The starting design is an antibody Fv that sits on a mostly looped surface of a stress-response A/B barrel domain-containing protein from Pseudomonas. All structures and binding effects described here are computed, and none is measured.

Target sequence: MSVHSVIIVWLKEPTNEEHIARLTRACESLRDIPGVREVRFGPRAELDRVSPADDTFDFGTIVTFDSLQAARDYGPHPIHQQAAQVNLQLVERFHSFYFET

Starting design: VH: EVQLVESGGGLVQPGGSLRLSCAASGYDISTYKMNWVRQAPGKGLEWMGWISAKEDKTIYADSVKGRFTFSLDTSKSTAYLQMNSLRAEDTAVYYCARQHIRGLLLYWGQGTLVTVSS VL: DIQMTQSPSSLSASVGDRVTITCKASQNINNYLAWYQQKPGKAPKALIYSASKRVSGVPYRFSGSGSGTDFTLTISSLQPEDFATYYCQQNYDTPYTFGQGTKVEIK

In silico complex, binder last:
Amino acid sequence: MSVHSVIIVWLKEPTNEEHIARLTRACESLRDIPGVREVRFGPRAELDRVSPADDTFDFGTIVTFDSLQAARDYGPHPIHQQAAQVNLQLVERFHSFYFET
Amino acid sequence: EVQLVESGGGLVQPGGSLRLSCAASGYDISTYKMNWVRQAPGKGLEWMGWISAKEDKTIYADSVKGRFTFSLDTSKSTAYLQMNSLRAEDTAVYYCARQHIRGLLLYWGQGTLVTVSS
Amino acid sequence: DIQMTQSPSSLSASVGDRVTITCKASQNINNYLAWYQQKPGKAPKALIYSASKRVSGVPYRFSGSGSGTDFTLTISSLQPEDFATYYCQQNYDTPYTFGQGTKVEIK
Repeated sequence: MSVHSVIIVWLKEPTNEEHIARLTRACESLRDIPGVREVRFGPRAELDRVSPADDTFDFGTIVTFDSLQAARDYGPHPIHQQAAQVNLQLVERFHSFYFET
Repeated sequence: EVQLVESGGGLVQPGGSLRLSCAASGYDISTYKMNWVRQAPGKGLEWMGWISAKEDKTIYADSVKGRFTFSLDTSKSTAYLQMNSLRAEDTAVYYCARQHIRGLLLYWGQGTLVTVSS
Repeated sequence: DIQMTQSPSSLSASVGDRVTITCKASQNINNYLAWYQQKPGKAPKALIYSASKRVSGVPYRFSGSGSGTDFTLTISSLQPEDFATYYCQQNYDTPYTFGQGTKVEIK
């Protein structure tokens, strides 16, 4: 059983490539958290006006965990807290979802 | 830091050919569309098209379709503009511009002048 | 092809003036509209994307508005460094056409 965290992000300054680099490094650091199986992230895919898909966001992240307990332990982990601080500085808003497979 | 540098401009006779280069640094040229834009002396900007390695696709404006060819050499991080059957009205400064989010042309080269004259 | 028409073609203004430039599309382009500034002998510089969003580092006196077919670039308090030619560009459908430009001159 796998648990997946999906974060969809609207950036304060999406044209600022230094901000994208900082966000990328924060996402990469999540791979060091125990129980994290995989981290995938990147900019919105540029698909020409695919309705009804939302095309207003800037960046997406998927974190896959080995278990529900690993997902629960992720939130308070110091590495995740540091990444959350980067988000607070760079992100205008985000949506967070969890699902299992 | 992203930088684009055009080169290869110069004087050419009508009917002639010329190849322009756009050397890109500070990013992977295969990840963003490279646009070409020209500006005739004293005139406005004219979009000429783009090339994308990621989409394996090239789009040309009608004014240059059939006469101009875009290409990429990703190993040299360079975009090329091959111009054939040049005409006086092709006299312009030629820019390369890297496309960013939402179609924005965020990074531009300094431009290179092509003069087509007898 | 989508035609982009700018108004005025040129204007003269004093430092401190509020300057308004309009751009009209020949068909609905939603918010797929960018604004560029070009100084003589230089490449264009991006100012606004998605009709109203400011590029990072662009002064707050530059703002964009509009959607559909009618768009406006406003400079709230003109500075000496703002005299330049301004271009709109649509990126809704290829060819990604530019407006003809608006030259802003200092009185």

Binder residues are labelled HC (heavy chain) or LC (light chain), and unlabelled residues belong to the target. Numbering is sequential along each chain.

At helical Glu17, HC Arg98 forms a salt bridge, HC His100 hydrogen-bonds and HC Tyr107 packs. HC Ile101 covers Pro14 and Thr15, HC Leu106 and LC Tyr49 lean on Thr15, and LC Ser56 meets Glu13, Thr15 and Asn16. HC Arg102 reaches Asp55, Thr56 and Asp58. LC Tyr32, LC Tyr92 and LC Asp93 gather around Arg49, with LC Tyr32 also hydrogen-bonding to Asp55. Each step mutates the best design so far, called the template.

Step 1 makes LC Asp93→Tyr in CDR-L3, where the aspartate forms a salt bridge with Arg49. Introducing this mutation decreases predicted affinity. The variant cannot be placed confidently on the target, plausibly because a neutral ring cannot replace the charge pairing.

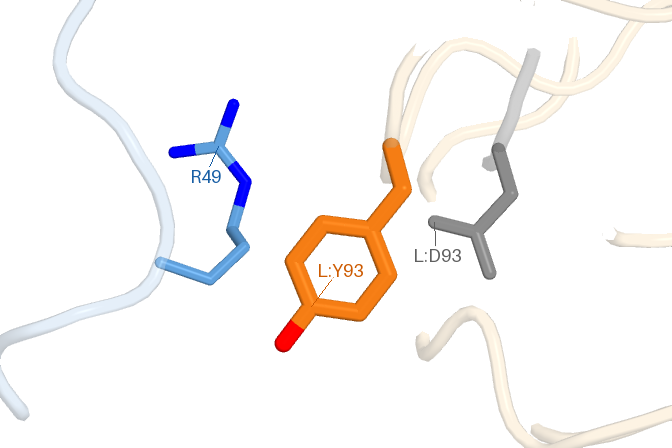
LC Asp93→Tyr beside Arg49, with the old side chain gray, the new one orange and target residues blue. Throughout, dashed lines are the polar contacts of just the one model drawn; the description keeps to bonds found in a majority of the models.

Step 2 combines HC Arg102→Leu and HC Leu106→Phe in CDR-H3 with LC Asp93→Asn. The arginine lies near Arg44, pairs with Asp58 and bonds to the backbone of Asp55 and Thr56; the leucine contacts Thr15 and the aspartate Arg49. Together, the mutations appear to disfavor modelled binding strongly. No reliable pose emerges, perhaps because salt bridges are removed from both chains.

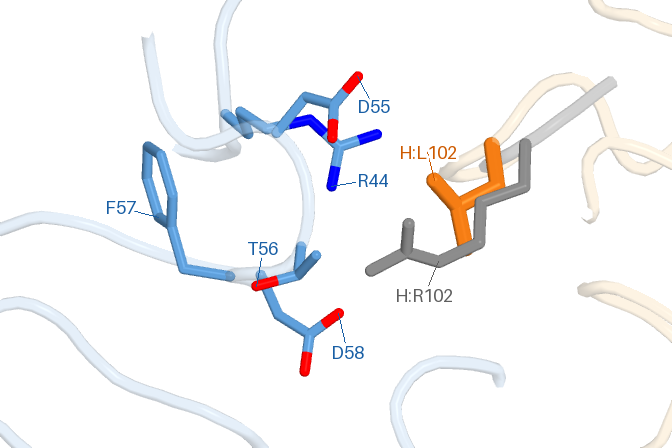
HC Arg102→Leu with Arg44, Asp55, Thr56 and Asp58.

Step 3 pairs HC Ser30→Gly, at a CDR-H1 position without steady contact, with LC Ser56→His in CDR-L2, where serine hydrogen-bonds to Glu13 and Thr15 and rests on Asn16. The modelled complex seems more tightly bound, and both mutations enter the template. The histidine packs against all these residues, keeps hydrogen bonds to Thr15 and bonds to the backbone of Thr15 and Asn16, while HC His100 gains packing on Thr15. A polar ring probably covers this loop better than a small hydroxyl, although the glycine may also contribute.

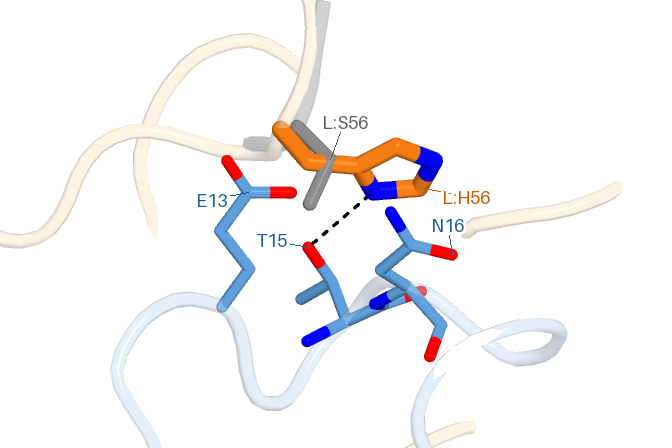
LC Ser56→His with Glu13, Thr15 and Asn16.

Step 4 makes HC Arg98→Leu, HC Ile101→Tyr and LC Tyr92→Ser. The old residues respectively pair with Glu17, cover Pro14 and Thr15, and hold Arg49 through packing and a backbone hydrogen bond. In silico, the set should lower affinity sharply. The binding geometry becomes uncertain, and with several contact sites altered, no single cause can be assigned.

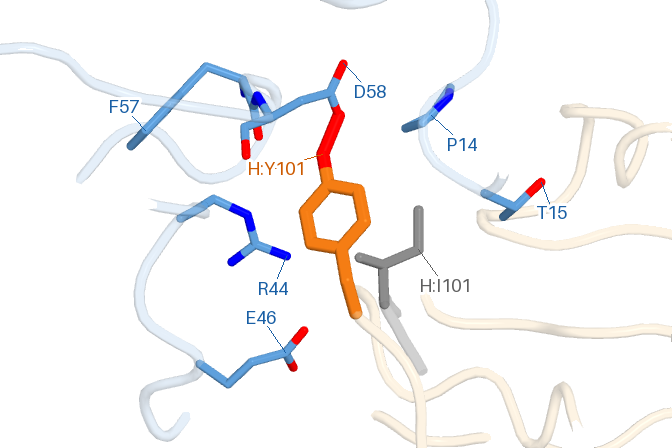
HC Ile101→Tyr with Pro14, Thr15, Arg44 and Asp58.

Step 5 joins HC Lys54→Leu, at a CDR-H2 position lacking steady contact, to LC His56→Ser, which removes the ring lying on Glu13, Thr15 and Asn16. Predicted binding comes out much weaker than for the template. No dependable pose is found. Losing the histidine is a plausible cause, but the starting design docks with serine there, so the HC mutation may matter too.

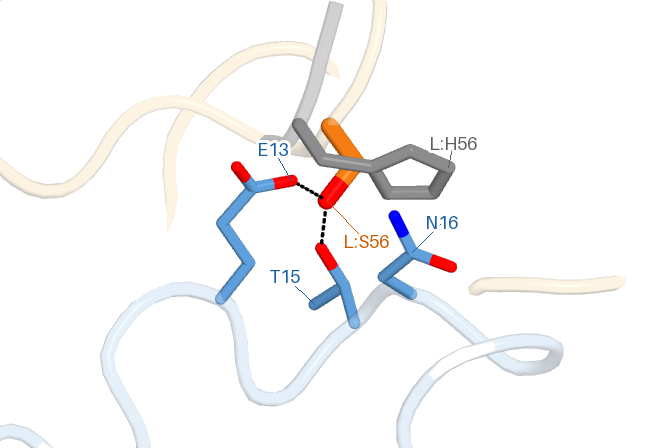
LC His56→Ser with Glu13, Thr15 and Asn16.

Step 6 makes HC Tyr107→Asn, LC Tyr49→Leu (a framework position) and LC Tyr92→Ile, replacing rings that lie against Glu17, Thr15 and Arg49 respectively. Introducing them greatly decreases predicted affinity. The new contacts are uncertain, but the smaller side chains probably cannot supply the same broad packing surfaces.

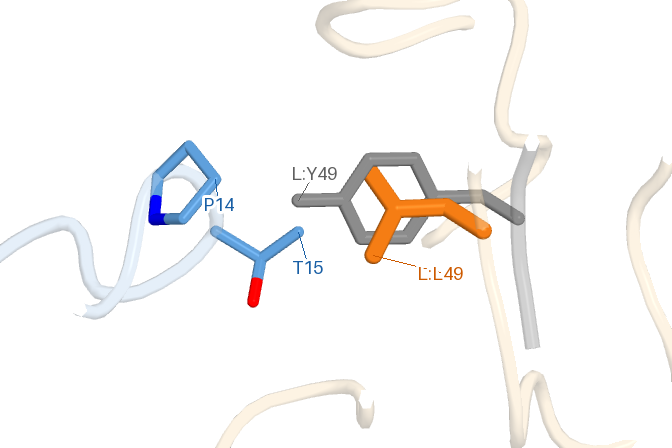
LC Tyr49→Leu with Pro14 and Thr15.

Step 7 alters CDR-H3 with HC Arg98→Leu and HC Leu104→Ile. The arginine pairs with Glu17, whereas the leucine only grazes Thr15. Taken as a pair, they appear to disfavor computed binding heavily. The Fv has no well-defined placement, and the lost salt bridge is a likelier cause than the conservative exchange.

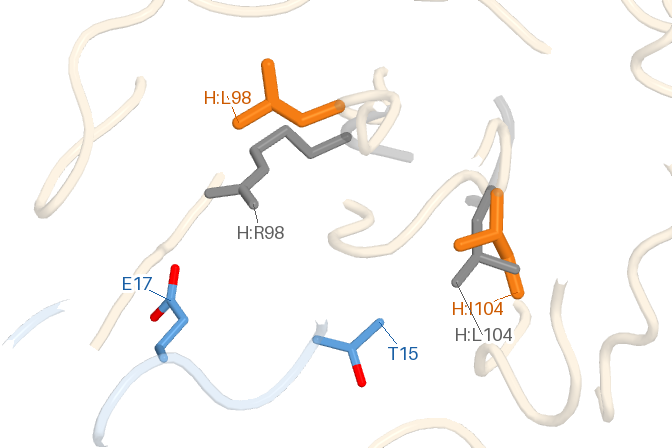
HC Arg98→Leu and HC Leu104→Ile with Thr15 and Glu17.

Step 8 combines HC Arg102→Lys, LC Tyr49→Ala and LC His56→Asp. In this template the arginine sits near Arg44 and bonds to the Asp55 backbone, the tyrosine contacts Thr15, and the histidine spans Glu13, Thr15 and Asn16. The modelled complex seems far more loosely bound. Its geometry is unresolved, but removing both rings from Thr15 and placing an acid near Glu13 could each be costly.

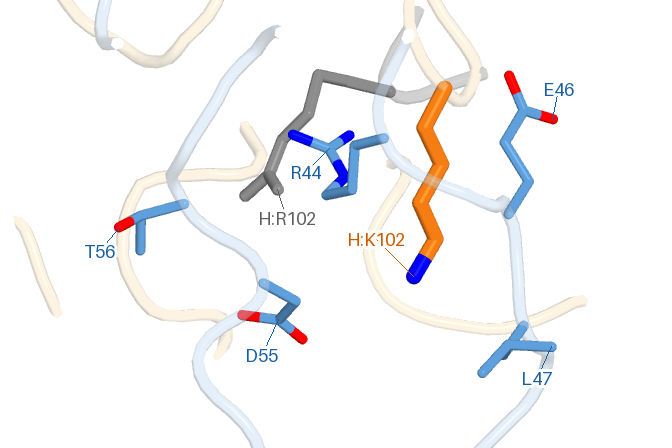
HC Arg102→Lys with Arg44, Glu46, Leu47, Asp55 and Thr56.

Step 9 makes HC Arg102→Lys with HC Tyr32→Phe and LC Tyr96→Trp. The arginine again bonds to the Asp55 backbone, the HC tyrosine brushes Glu17, and the LC tyrosine has no steady contact. In silico, this set should raise affinity, and all three are carried forward. The lysine, still near Arg44, keeps that bond, adds a salt bridge with Asp55 and bonds through its own backbone to Glu46. Neither aromatic replacement gains contacts, so a better fit of the shorter cation among these acids is plausible, though not isolated.

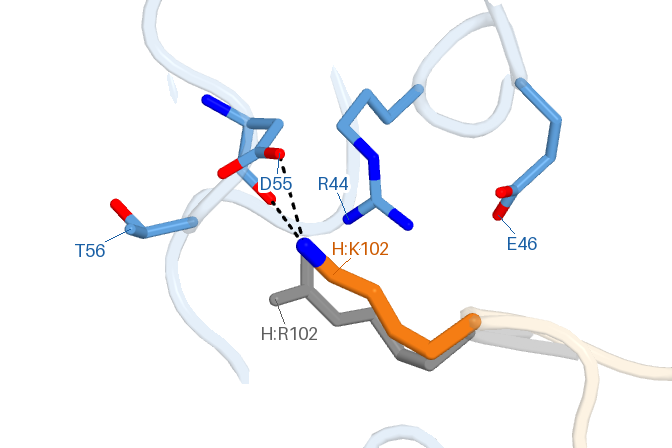
HC Arg102→Lys with Arg44, Glu46, Asp55 and Thr56.

Step 10 makes HC Arg98→Thr and LC Tyr92→Ile, replacing partners of Glu17 and Arg49 respectively. Computed binding comes out far weaker than for the template. No trustworthy pose results. Threonine is short and neutral and isoleucine has no flat face, so both sites probably suffer.

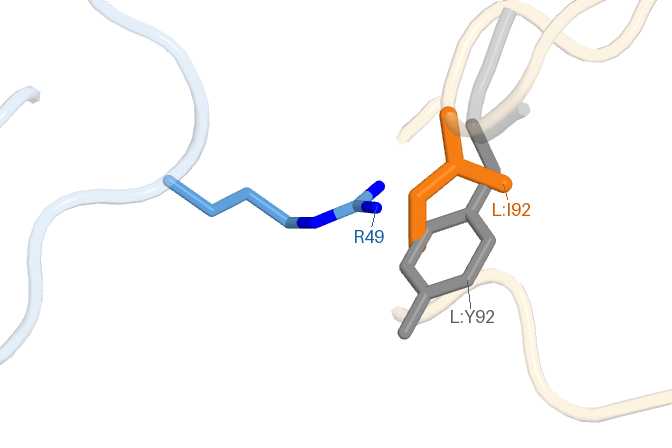
LC Tyr92→Ile beside Arg49, with the variant laid onto the earlier design's pose.

Step 11 pairs HC Arg98→Val, at the Glu17 salt bridge, with LC Tyr32→Lys in CDR-L1, where the ring lies against Arg49. Introducing them decreases predicted affinity markedly. The placement is again uncertain. Valine cannot pair with Glu17, and the lysine may repel Arg49.

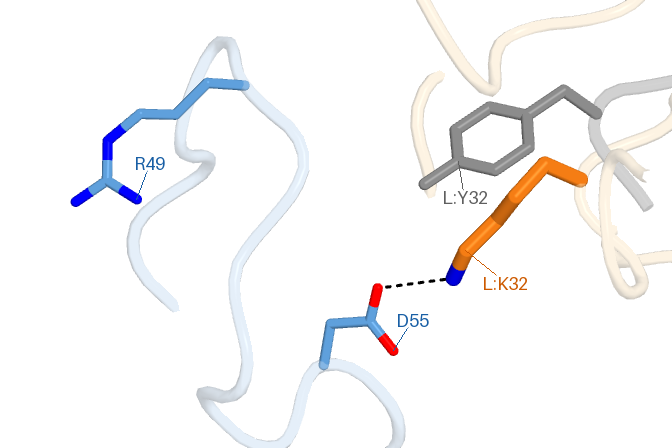
LC Tyr32→Lys with Arg49 and Asp55.

Step 12 makes HC Ile101→Asn, HC Lys102→Ser and LC His56→Ser. The isoleucine covers Pro14 and Thr15, the lysine engages Glu46 and Asp55, and the histidine lies along the loop around Thr15. Together, the mutations appear to disfavor modelled binding strongly. HC Asn101 turns to Arg44 and Glu46, HC Ser102 merely skims Arg44, and LC Ser56 hydrogen-bonds to its loop. HC Lys54 gains a salt bridge with Glu46, but HC Glu55 also approaches that acid, and HC His100 leaves Glu17 for the Pro14 backbone. The new polar contacts apparently do not repay the lost packing and Asp55 pairing.

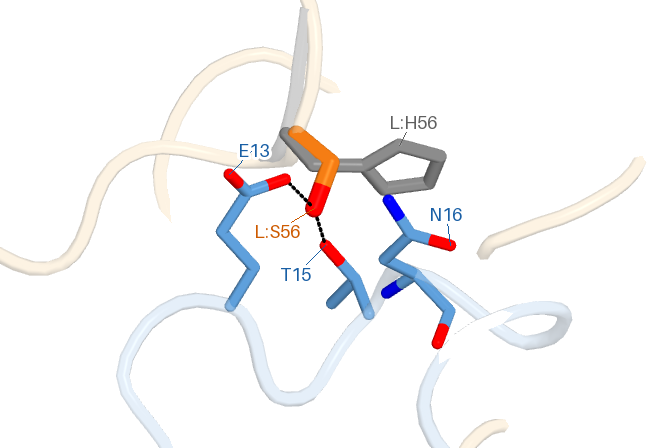
LC His56→Ser beside Glu13, Thr15 and Asn16.

Step 13 combines HC Phe32→Lys, where the ring brushes Glu17, with HC Ile101→Arg, at the contact with Pro14 and Thr15. The predicted complex seems much more loosely bound. The new lysine makes no steady contact, and the arginine pairs with Asp58 close to the like-charged Arg44. HC Lys102 loses Asp55, while HC His100, HC Leu106 and LC Tyr32 gain contacts with Pro14, Thr15 and Asp55 respectively. The new salt bridge probably comes at the expense of more useful interactions.

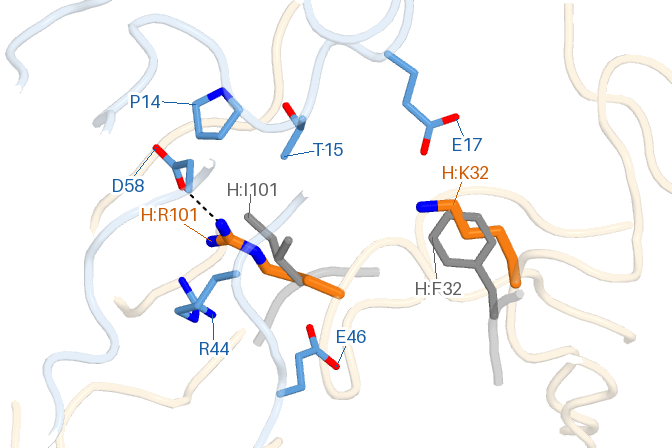
HC Ile101→Arg and HC Phe32→Lys with Pro14, Thr15, Glu17, Arg44 and Asp58.

Step 14 exchanges cations through HC Arg98→Lys and HC Lys102→Arg, at the salt bridges with Glu17 and Asp55. In silico, the exchange should lower affinity substantially. No reliable pose remains, suggesting that charge alone is insufficient. Because earlier templates dock with HC Arg102, suspicion falls more on losing the reach and forked guanidinium group of HC Arg98.

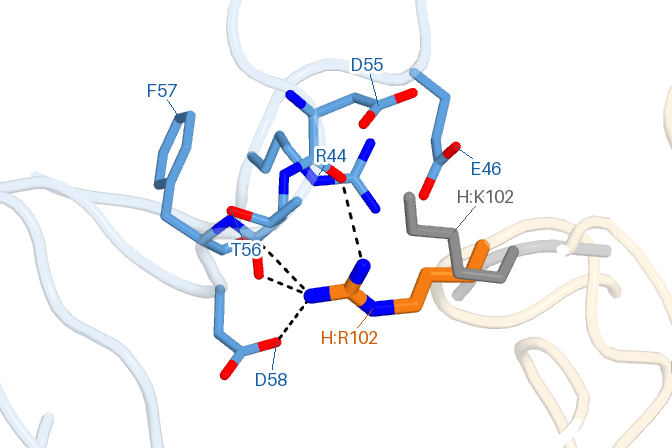
HC Lys102→Arg with Arg44, Glu46, Asp55 and Asp58.

Step 15 makes HC Phe32→Leu in CDR-H1, where the ring lightly touches Glu17. Predicted binding comes out weaker than for the template. Leucine has no steady target contact. So faint a lost contact hardly explains the result, and an aromatic ring may instead help support the neighboring binder loops.

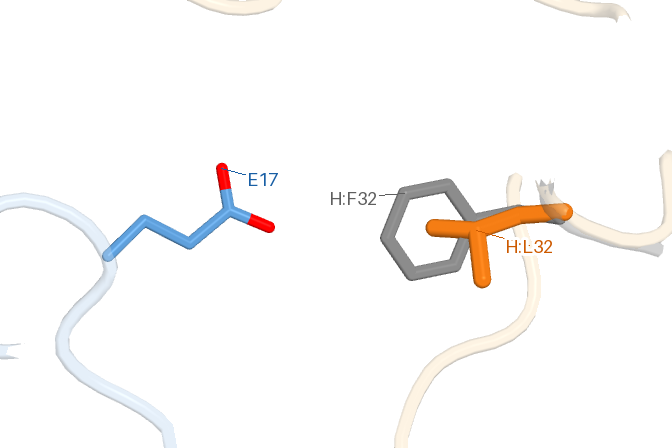
HC Phe32→Leu beside Glu17.

Step 16 makes LC Val55→Arg in CDR-L2, where valine just reaches Thr15. Introducing it leaves predicted affinity about unchanged, and the template keeps valine. Arginine touches Thr15 just as lightly, consistent with a peripheral position.

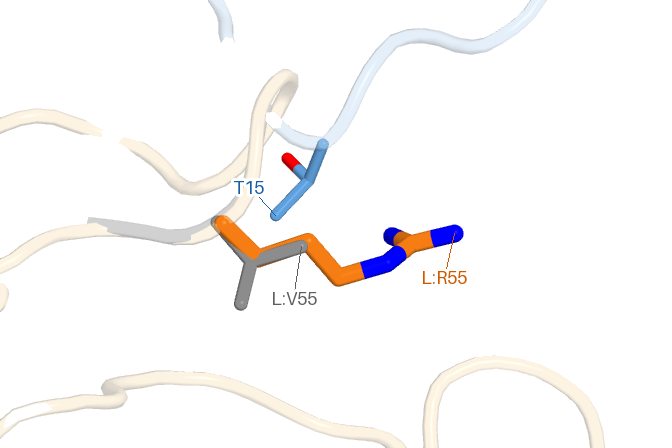
LC Val55→Arg beside Thr15.

Step 17 pairs HC Ile101→Tyr, at the contact with Pro14 and Thr15, with LC Tyr92→Leu, at Arg49. Taken together, they appear to disfavor computed binding strongly. The new tyrosine lies against Arg44 and hydrogen-bonds to Asp58, while the leucine holds no steady contact. HC His100 trades Glu17 for the Pro14 backbone, HC Lys102 is no longer near Arg44, and LC Tyr32 gains a bond to Asp55. Reduced packing at Pro14, Thr15 and Arg49 probably outweighs the gains.

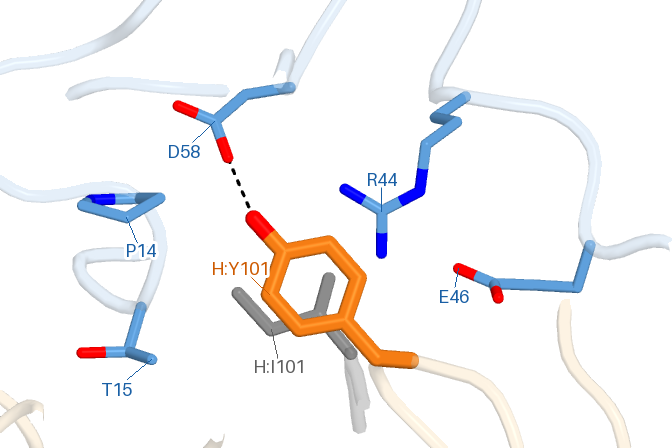
HC Ile101→Tyr with Pro14, Thr15, Arg44 and Asp58.

Step 18 makes HC His100→Ser in CDR-H3, where histidine rests against Thr15 and Glu17 and hydrogen-bonds to the latter. The modelled complex seems more tightly bound, and the mutation is kept. Serine only grazes Glu17, so its contacts do not explain the gain. A smaller residue may let the loop settle more comfortably.

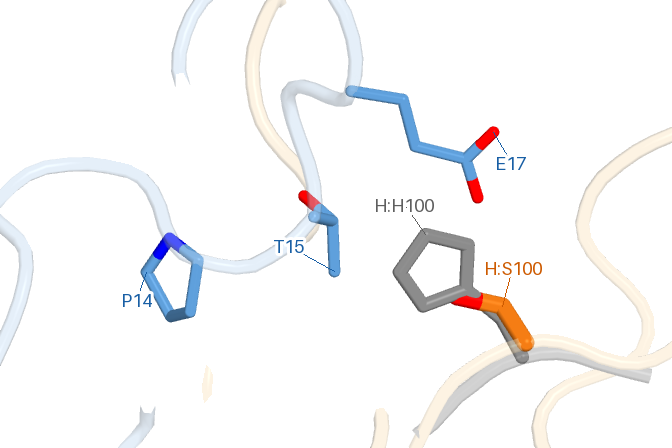
HC His100→Ser with Pro14, Thr15 and Glu17.

The best design carries HC Ser30→Gly, HC Tyr32→Phe, HC His100→Ser, HC Arg102→Lys, LC Ser56→His and LC Tyr96→Trp. It is predicted to bind far better than the starting design, with a confidently modelled interface.

Final design: VH: EVQLVESGGGLVQPGGSLRLSCAASGYDIGTFKMNWVRQAPGKGLEWMGWISAKEDKTIYADSVKGRFTFSLDTSKSTAYLQMNSLRAEDTAVYYCARQSIKGLLLYWGQGTLVTVSS VL: DIQMTQSPSSLSASVGDRVTITCKASQNINNYLAWYQQKPGKAPKALIYSASKRVHGVPYRFSGSGSGTDFTLTISSLQPEDFATYYCQQNYDTPWTFGQGTKVEIK

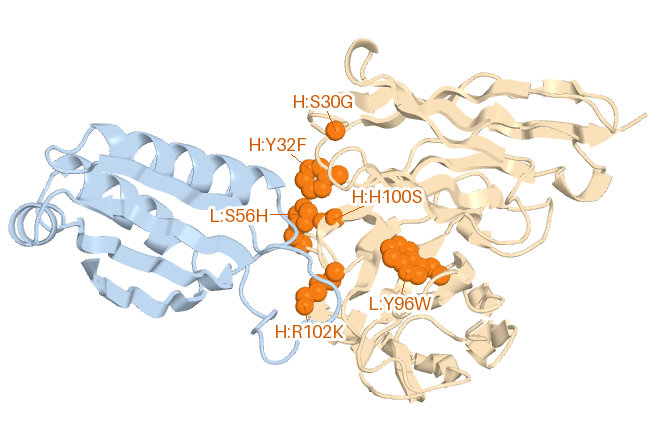
The whole final complex, with the target pale blue, the binder pale orange and side chains that differ from the start as orange spheres.

The predictions favor a binder that holds three parts of this target together. From Glu13 to Glu17, they favor HC Arg98 for the Glu17 salt bridge, aliphatic HC Ile101 over Pro14 and Thr15, the polar ring of LC His56 along the loop, and aromatic packing from LC Tyr49 and HC Tyr107. At Asp55 they favor a cation, HC Lys102. At Arg49 they favor an acid, LC Asp93, flanked by the rings of LC Tyr32 and LC Tyr92. Single mutations support LC Asp93 over tyrosine, HC Phe32 over leucine and HC Ser100 over histidine; the other preferences are inferred from combined mutations. The predictions argue against replacing HC Arg98, even with lysine, stripping rings from around Thr15 or Arg49, and trading HC Ile101 for polar or bulky side chains that turn toward Arg44.